# Side-chain replacements in a minibinder against a DM2 domain

The starting design is an 82-residue helical minibinder against a DM2 domain-containing protein from asterids. All structures and outcomes here are model predictions, untested by experiment.

Target sequence: MLPQRMKKVMTDNPKTLANLIDLVNLPSTLREFMGQSQTSRLGCFKRVWSYIKENNLQDPNNKNLVNCDEKLKSILLGKTRVELTELPTLIKLHFPKQPR

Starting design: SSREELIEAIRAILEVLTRVRQAKSEEEAERVVEEVMRKYEGEVSEEARELLREILEDPEFVEIFFSDYEDELKELLRELLQ

The two are predicted to dock like this:
């Protein structure tokens, strides 16, 4: 989590980085996956990334593809396979859109 | 100050993004991250350094999750430098 002073500067000029680190309440499906009631977008990206690596979910013949298990499918629109480049978009769907 | 620390953090993220895209091996990408972390560690507080480490520790993570943010980070940096 960013220091309190950096958080203050960022909220005076709201931008993408602030949106990454602010803690937000999680919807129920993401909450169950995360085991927490709140996380940041960055925290969620990191947790999903770690989950994929820890469970060896990348396709052994194509490292750009993820073969989702049941838990990961529950937060990725039920998709059984996704490209790595789809992950940020699919995860962001759980978070409210921040005004610019 | 917090503003100056934010400026340096954004510069570090953008440098990793740029150089990791150009890296020709996983080993080169990891070296880029180590170099950038060393370069910016003295420019920021311990708290900012911990955040940068969390973001930048894995070059593949940076490339996948921060590529879409590049233009927005550049714009934020420009605004902060005014």
């Amino acid at each position: 989590m960013l220091p309190q002073r950096m958080k203050k500067v960022m909220t005076d000029n709201p931008k993408t980085l602030a949106n990454l680190i602010d803690l937000v309440n999680l919807p129920s499906t993401l909450r169950e996956f995360m085991g927490q009631s709140q996380t940041s977008r960055l925290g969620c990206f990191k947790r999903v990334w770690s989950y994929i690596k820890e469970n060896n979910l990348q396709d052994p013949n194509n490292k750009n593809l993820v073969n989702c298990d049941e838990k990961l499918k529950s937060i990725l629109l039920g998709k059984t396979r996704v490209e790595l480049t789809e992950l940020p978009t699919l995860i962001k769907l759980h978070f409210p859109k921040q005004p610019r | 100050s917090s503003r100056e620390e934010l400026i340096e953090a954004i510069r570090a993220i953008l440098e990793v993004l740029t150089r990791v895209r150009q890296a020709k091996s996983e080993e080169e990408a990891e070296r880029v991250v180590e170099e950038v972390m060393r370069k910016y560690e003295g420019e920021v507080s311990e708290e900012a350094r911990e955040l940068l480490r969390e973001i930048l520790e894995d070059p593949e993570f940076v490339e996948i999750f921060f590529s879409d943010y590049e233009d927005e980070l550049k714009e934020l940096l420009r605004e902060l430098l005014q």

Binder helix 4 lays F61, I64, F65 and F66 against a hydrophobic surface that includes target L20, L42, F45, W49 and L87. Helix 3 runs past target L42 and K46, and helix 1 reaches target L17. Each step makes replacements in the parent, the best design so far.

## Helices 3 and 4

Step 1 makes E72L in helix 4, where the glutamate rests on target T16. The predicted effect on binding is detrimental. The pose shifts, L72 meets target R41, and binder F66 and Y69 leave target L20. Leucine may favor a placement that sacrifices this packing.

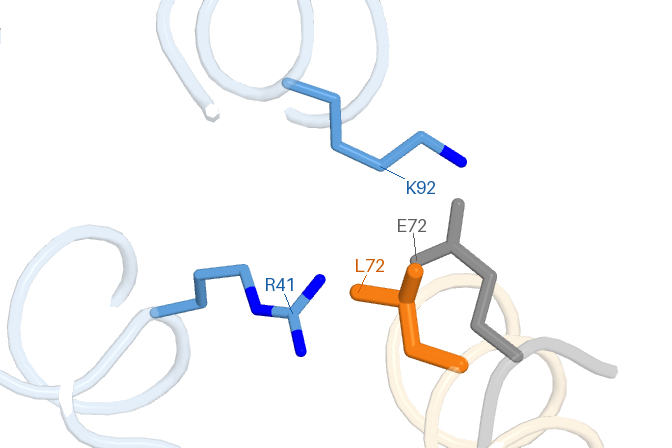
E72L near target R41 and K92, with the old binder laid onto the new pose; old side chains are gray, new ones orange and target residues blue. Here and below, any dashes link polar atoms that lie close in one sampled model; the text counts only contacts that most of the models share.

Step 2 makes E5K+E57K+F61Y. Binder E5 has no steady contact, E57 forms a salt bridge with target K46, and F61 lies among target L42, F45, K46 and W49. The change severely hurts predicted binding, and no reliable pose emerges. Charge repulsion at K46 and a buried hydroxyl are both plausible causes.

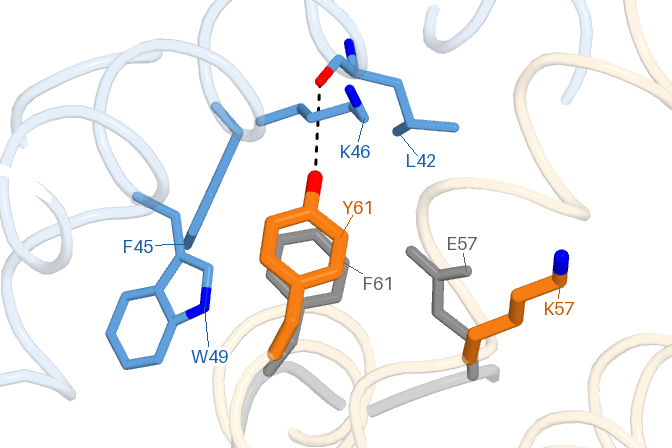
F61Y and E57K with target L42, F45, K46 and W49.

Step 3 makes E54F in helix 3, where the glutamate has a backbone hydrogen bond to target K46. Predicted binding improves, and this design becomes the parent. F54 keeps the bond and packs against target L42 and K46, probably covering the leucine and the lysine's aliphatic stem.

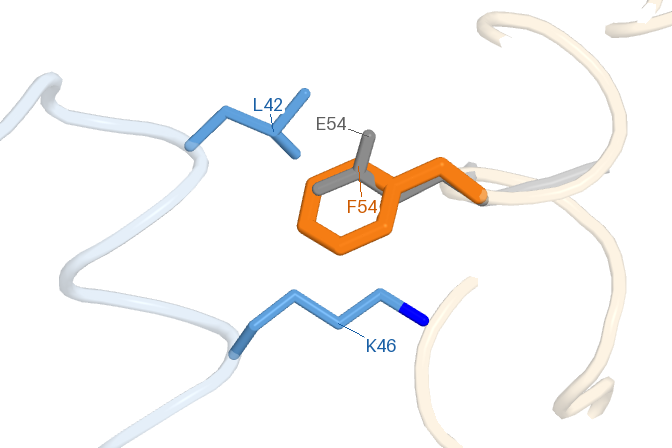
E54F with target L42 and K46.

Step 4 makes E75A at a helix 4 position without steady target contact. The computed effect is neutral, and the parent stays. Alanine makes no lasting contact either, consistent with a position outside the interface.

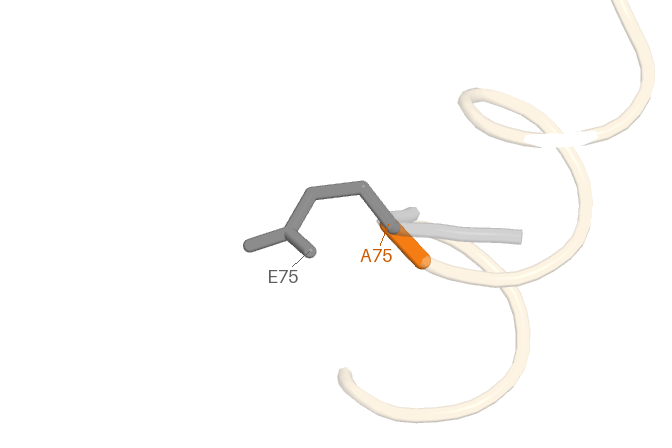
E75A, with no target residue close enough to draw.

Step 5 makes E47R in helix 3. The glutamate, which initially touched target P3, has no steady partner in this parent. The change greatly hurts predicted binding. Arginine also finds no partner, and binder Y69 gains target K92, so the contacts do not explain the loss.

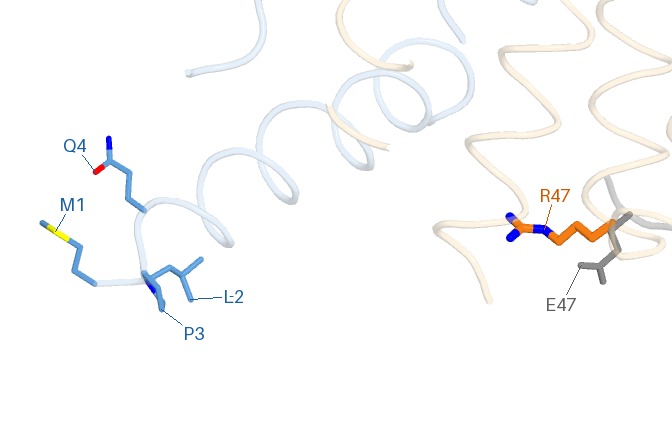
E47R with target M1, L2, P3 and Q4.

Step 6 makes D68H in helix 4, where the aspartate grazes target P88 and T89. The predicted verdict is worse binding, even though histidine rests on P88 and hydrogen-bonds to target K92. Removing a negative charge near that lysine may offset the new contacts.

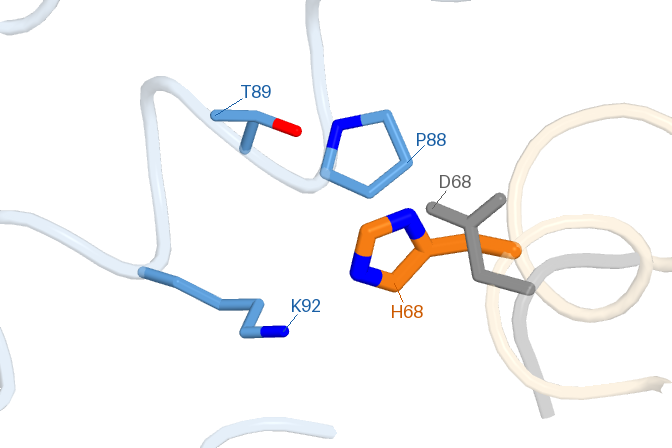
D68H with target P88, T89 and K92.

## The surface around target F45 and W49

Step 7 makes E47L+I64M. Binder E47 lacks a steady contact, while I64 sits against target W49 and L84. The predicted effect is strongly detrimental, leaving the pose uncertain. Flexible methionine may fit less well than branched isoleucine, but losing E47 could also be responsible.

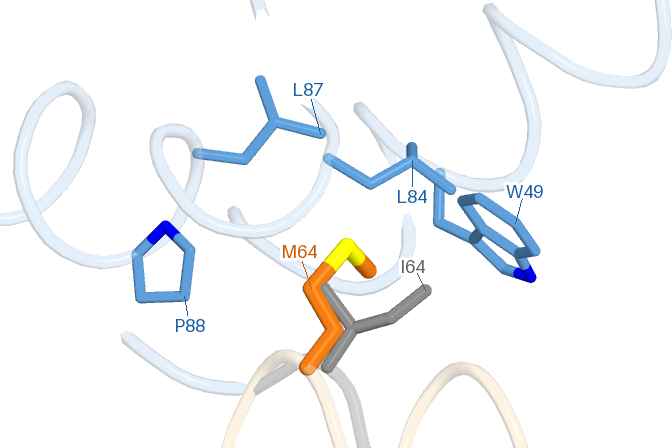
I64M with target W49, L84, L87 and P88.

Step 8 makes F61M alone, replacing the ring among target L42, F45, K46 and W49. The change hurts predicted binding. Methionine misses L42, and binder F65 loses target W49, L87 and P88, despite new contacts elsewhere. The rigid ring probably fills this site better and steadies its neighbors.

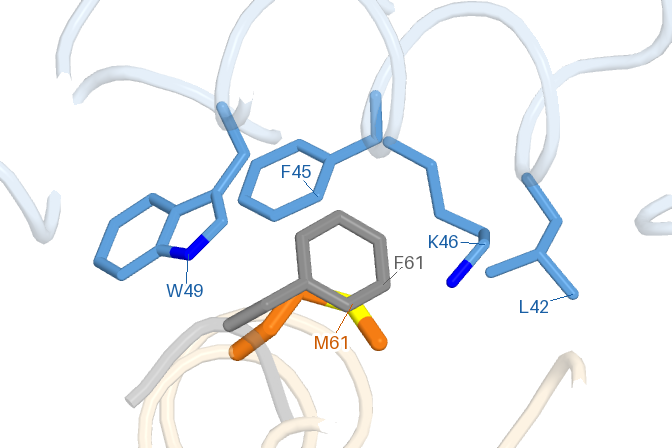
F61M with target L42, F45, K46 and W49.

Step 9 makes A48M+L51F+Y69M. In helix 3, A48 has no steady contact and L51 touches target I21; in helix 4, Y69 covers target L20 and F45. Modelled binding worsens sharply. In a shifted pose, M48 stays unengaged, F51 moves to target L42, and M69 only brushes target R41. Binder F54 and F66 lose L42 and L20, respectively, suggesting broadly disturbed packing.

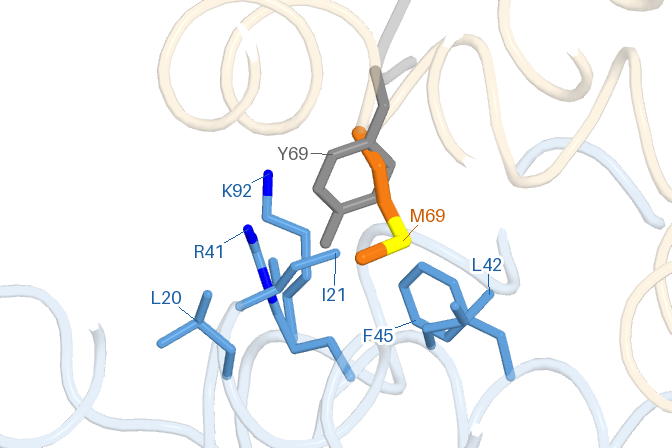
Y69M with target L20, I21, R41, L42, F45 and K92.

## The interface margins

Step 10 makes S45M+L76T. Binder S45 lies in a loop without steady target contact, and L76 in helix 4 grazes target T16. The computed effect is strongly detrimental, with no dependable pose. The parent's contacts do not explain this, although threonine's low helix propensity could contribute.

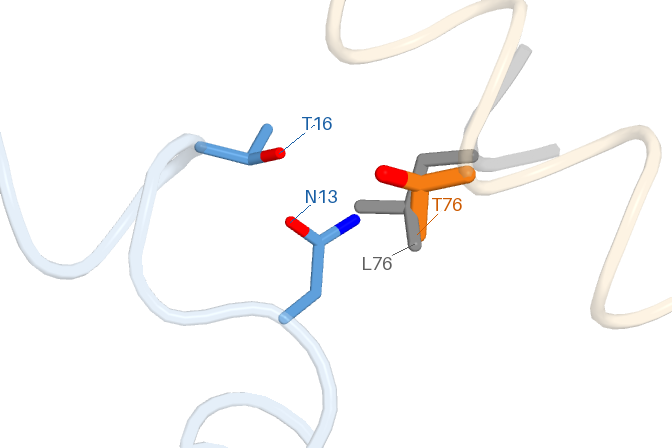
L76T with target N13 and T16, the variant laid onto the earlier design's pose.

Step 11 makes E5Y+F54E. Binder E5 is unengaged, while F54 covers target L42 and K46. The change hurts predicted binding. Y5 finds no partner, and E54 retains only the backbone hydrogen bond to K46. Lost packing is the likely cause, mirroring step 3.

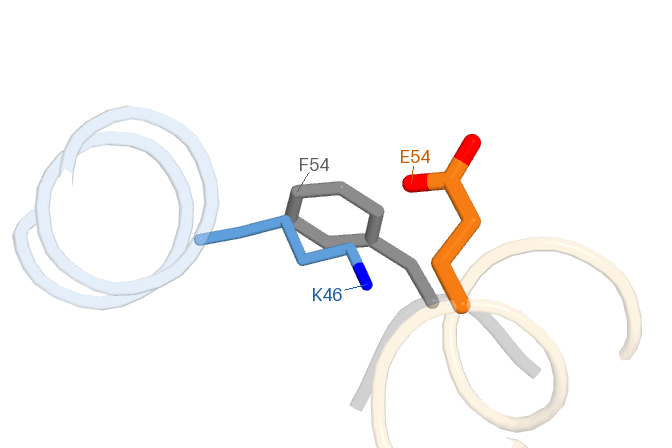
F54E with target K46, the old binder laid onto the new pose.

Step 12 makes E5D+L6E+D68H. In helix 1, E5 has no steady contact and L6 touches target L17; D68 skims target P88 and T89. Predicted binding improves, and all three replacements enter the parent. D5 stays unengaged, E6 contacts target T16 and L17 and hydrogen-bonds to the L17 backbone, and H68 again engages P88 and target K92. Since D68H alone fared worse, the gain probably depends on the helix 1 replacements, perhaps through the new backbone bond.

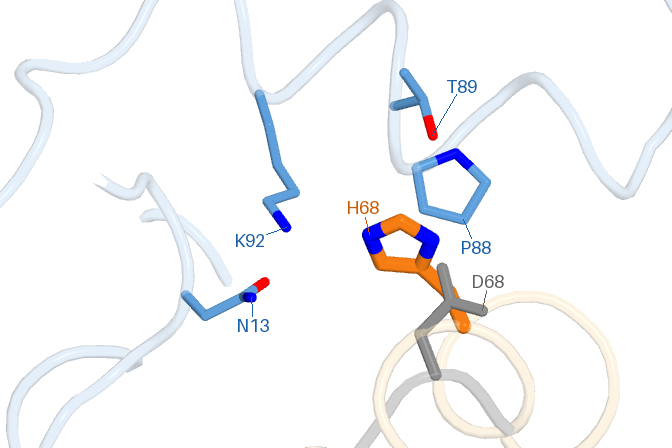
D68H with target N13, P88, T89 and K92.

Step 13 makes I55L+E57V+H68Y. Binder I55 touches target L42, E57 pairs with target K46, and H68 engages target P88 and K92. The predicted effect is strongly detrimental. L55 keeps L42, but V57 cannot form the salt bridge, and Y68 packs against P88, K92 and target T89 without the hydrogen bond. Binder F65 also loses target W49, L87 and P88. The missing polar interactions may matter, but no replacement is isolated.

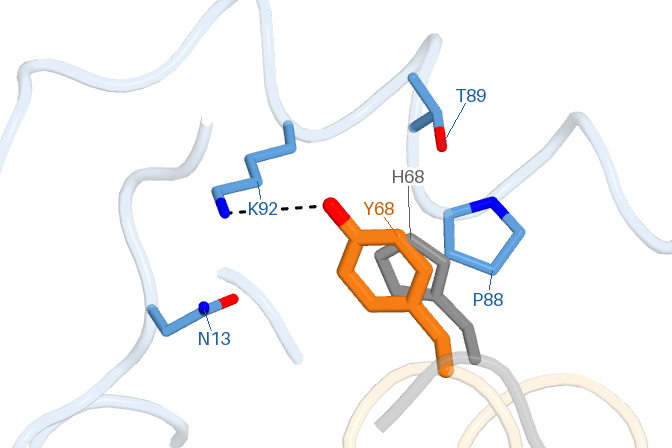
H68Y with target N13, P88, T89 and K92.

Step 14 makes L76Q+E79F toward the end of helix 4. L76 rests on target K15 and T16, and E79 has no steady contact in this parent. The change greatly helps predicted binding, and both replacements are carried forward. Q76 packs along target P14, K15 and T16 and hydrogen-bonds to the backbone of T16 and L17, while F79 covers target N13 and P14. Binder Y69, E72 and L73 gain T16, as E6 and I10 lose their hold on L17. An amide suits exposed backbone and a ring suits proline, so both may contribute.

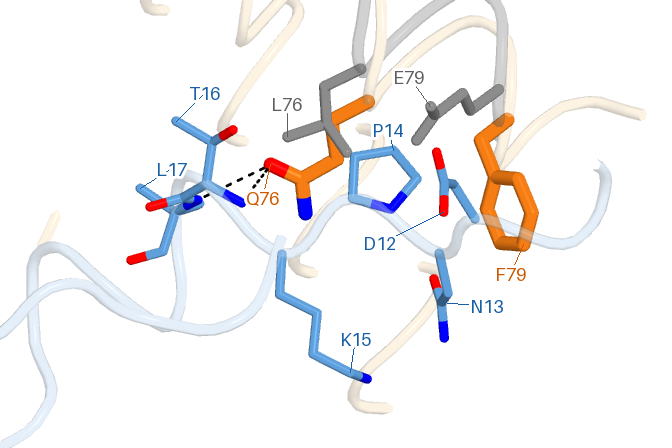
L76Q and E79F with target D12, N13, P14, K15, T16 and L17.

## The hydrophobic center and helix 1

Step 15 makes L51V+F54L+F65V. Binder L51 touches target I21, F54 covers target L42 and K46, and F65 spans target F45, W49, L87, P88 and I91. Predicted binding holds steady, and the parent stays. V51 keeps I21, L54 keeps only the backbone bond, and V65 reaches just F45. The contacts do not explain this tolerance, though all three side chains remain hydrophobic.

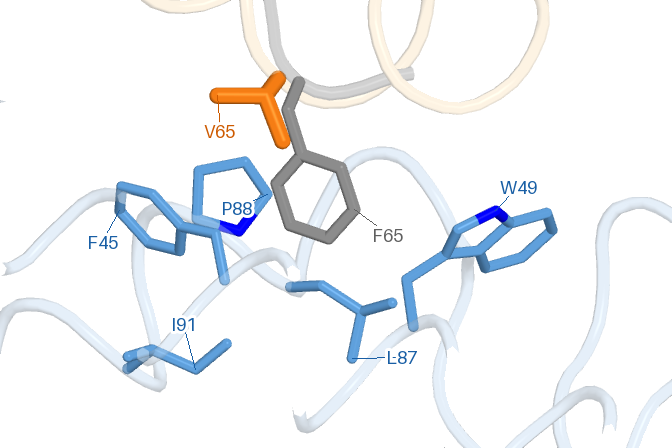
F65V with target F45, W49, L87, P88 and I91.

Step 16 makes I10V+I55R+E60D. Binder I10 grazes target L17, I55 rests on target L42, and E60 lies against target W49. The modelled effect is strongly detrimental. V10 touches L17 and D60 keeps W49, but R55 has no steady partner, and a shifted pose pulls binder F54 from L42 and target K46. A charge facing L42 is a likely cause.

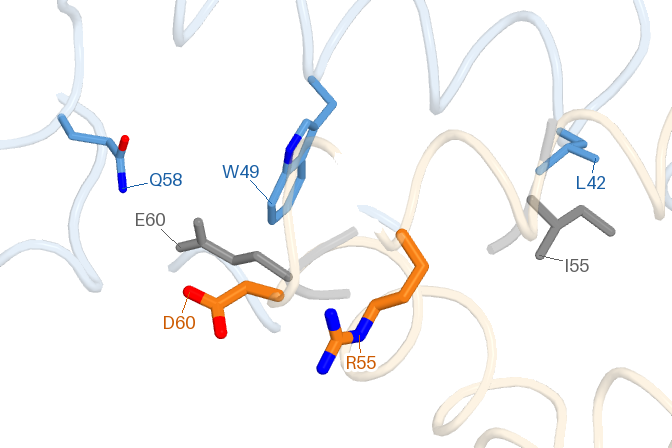
E60D and I55R with target L42, W49 and Q58.

Step 17 makes E6S+I64E+F66V. Binder E6 skims target L17 and A18, I64 contacts target W49 and L84, and F66 contacts target L20 and L42. The change severely hurts predicted binding. The pose shifts, S6 hydrogen-bonds to target D22, and neither E64 nor V66 holds a contact. Adding charge and removing bulk probably undermine the hydrophobic center.

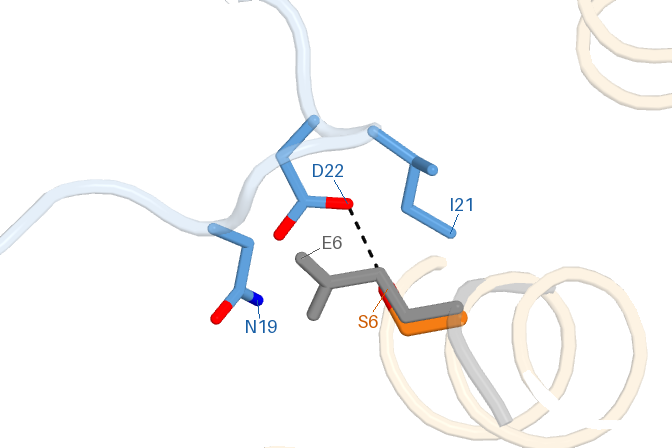
E6S with target N19, I21 and D22, the old binder laid onto the new pose.

Step 18 makes I13V+Y69M+E72T. In helix 1, I13 grazes target L17; Y69 spans target T16, L20, F45 and K92, and E72 touches T16. The predicted verdict is much worse binding, without a trustworthy pose. As in step 9, losing the tyrosine is a plausible but unisolated cause.

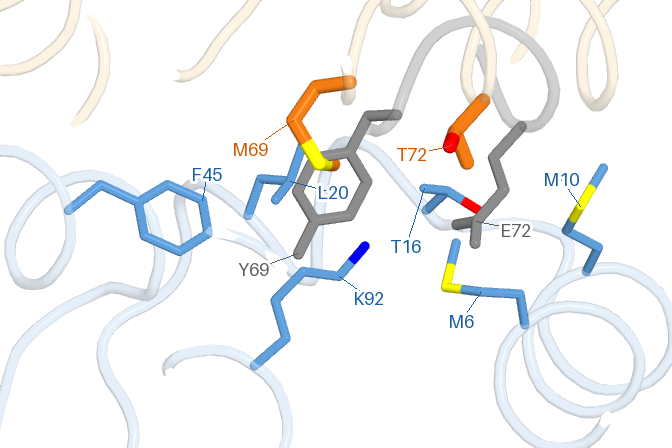
Y69M and E72T with target M6, M10, T16, L20, F45 and K92.

Step 19 makes A9I in helix 1, where alanine only brushes target L17. The predicted effect is neutral, and the parent stays. I9 and binder E6 now pack against L17, and binder E26 pairs with target K63, but these peripheral contacts apparently add little.

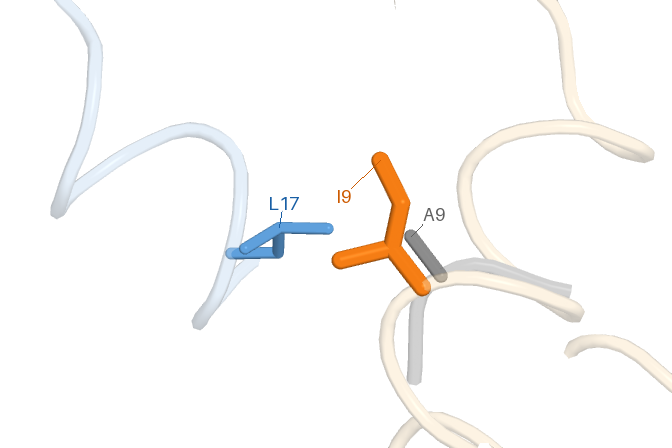
A9I with target L17.

## What the target favors

The best design comes from step 14 and carries E5D+L6E+E54F+D68H+L76Q+E79F. Its interface is confidently modelled, and its predicted binding is far better than the starting design's.

Final design: SSREDEIEAIRAILEVLTRVRQAKSEEEAERVVEEVMRKYEGEVSEEARELLRFILEDPEFVEIFFSHYEDELKEQLRFLLQ

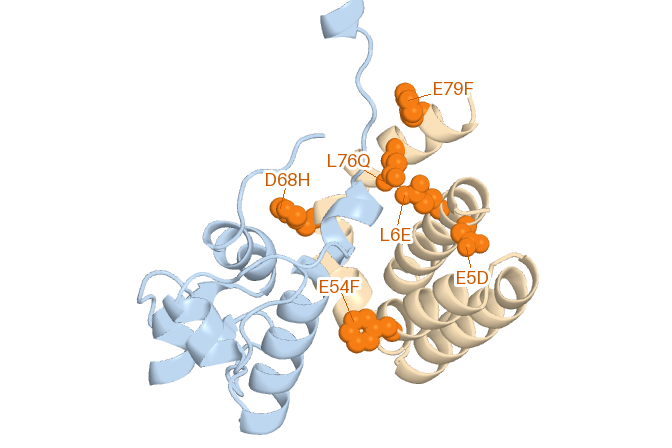
The final complex, with the target pale blue, the binder pale orange and side chains that differ from the start as orange spheres.

The predictions favor a hydrophobic center against target L20, L42, F45 and W49, formed by binder I55, F61, I64, F66 and Y69. Phenylalanine outperforms methionine at 61 and glutamate at 54, while smaller hydrophobic residues at 51, 54 and 65 are tolerated together. Around this center, they favor keeping binder E57 opposite target K46 and pairing Q76 with F79, an amide for the backbone of target T16 and L17 and a ring for target P14. Binder H68 is favored only in combination.

The predictions disfavor leucine at binder position 72 and arginine at 47. On evidence from combined replacements only, they also argue against charges at 55 or 64, against shrinking F66, and against losing the Y69 ring or the E57 salt bridge.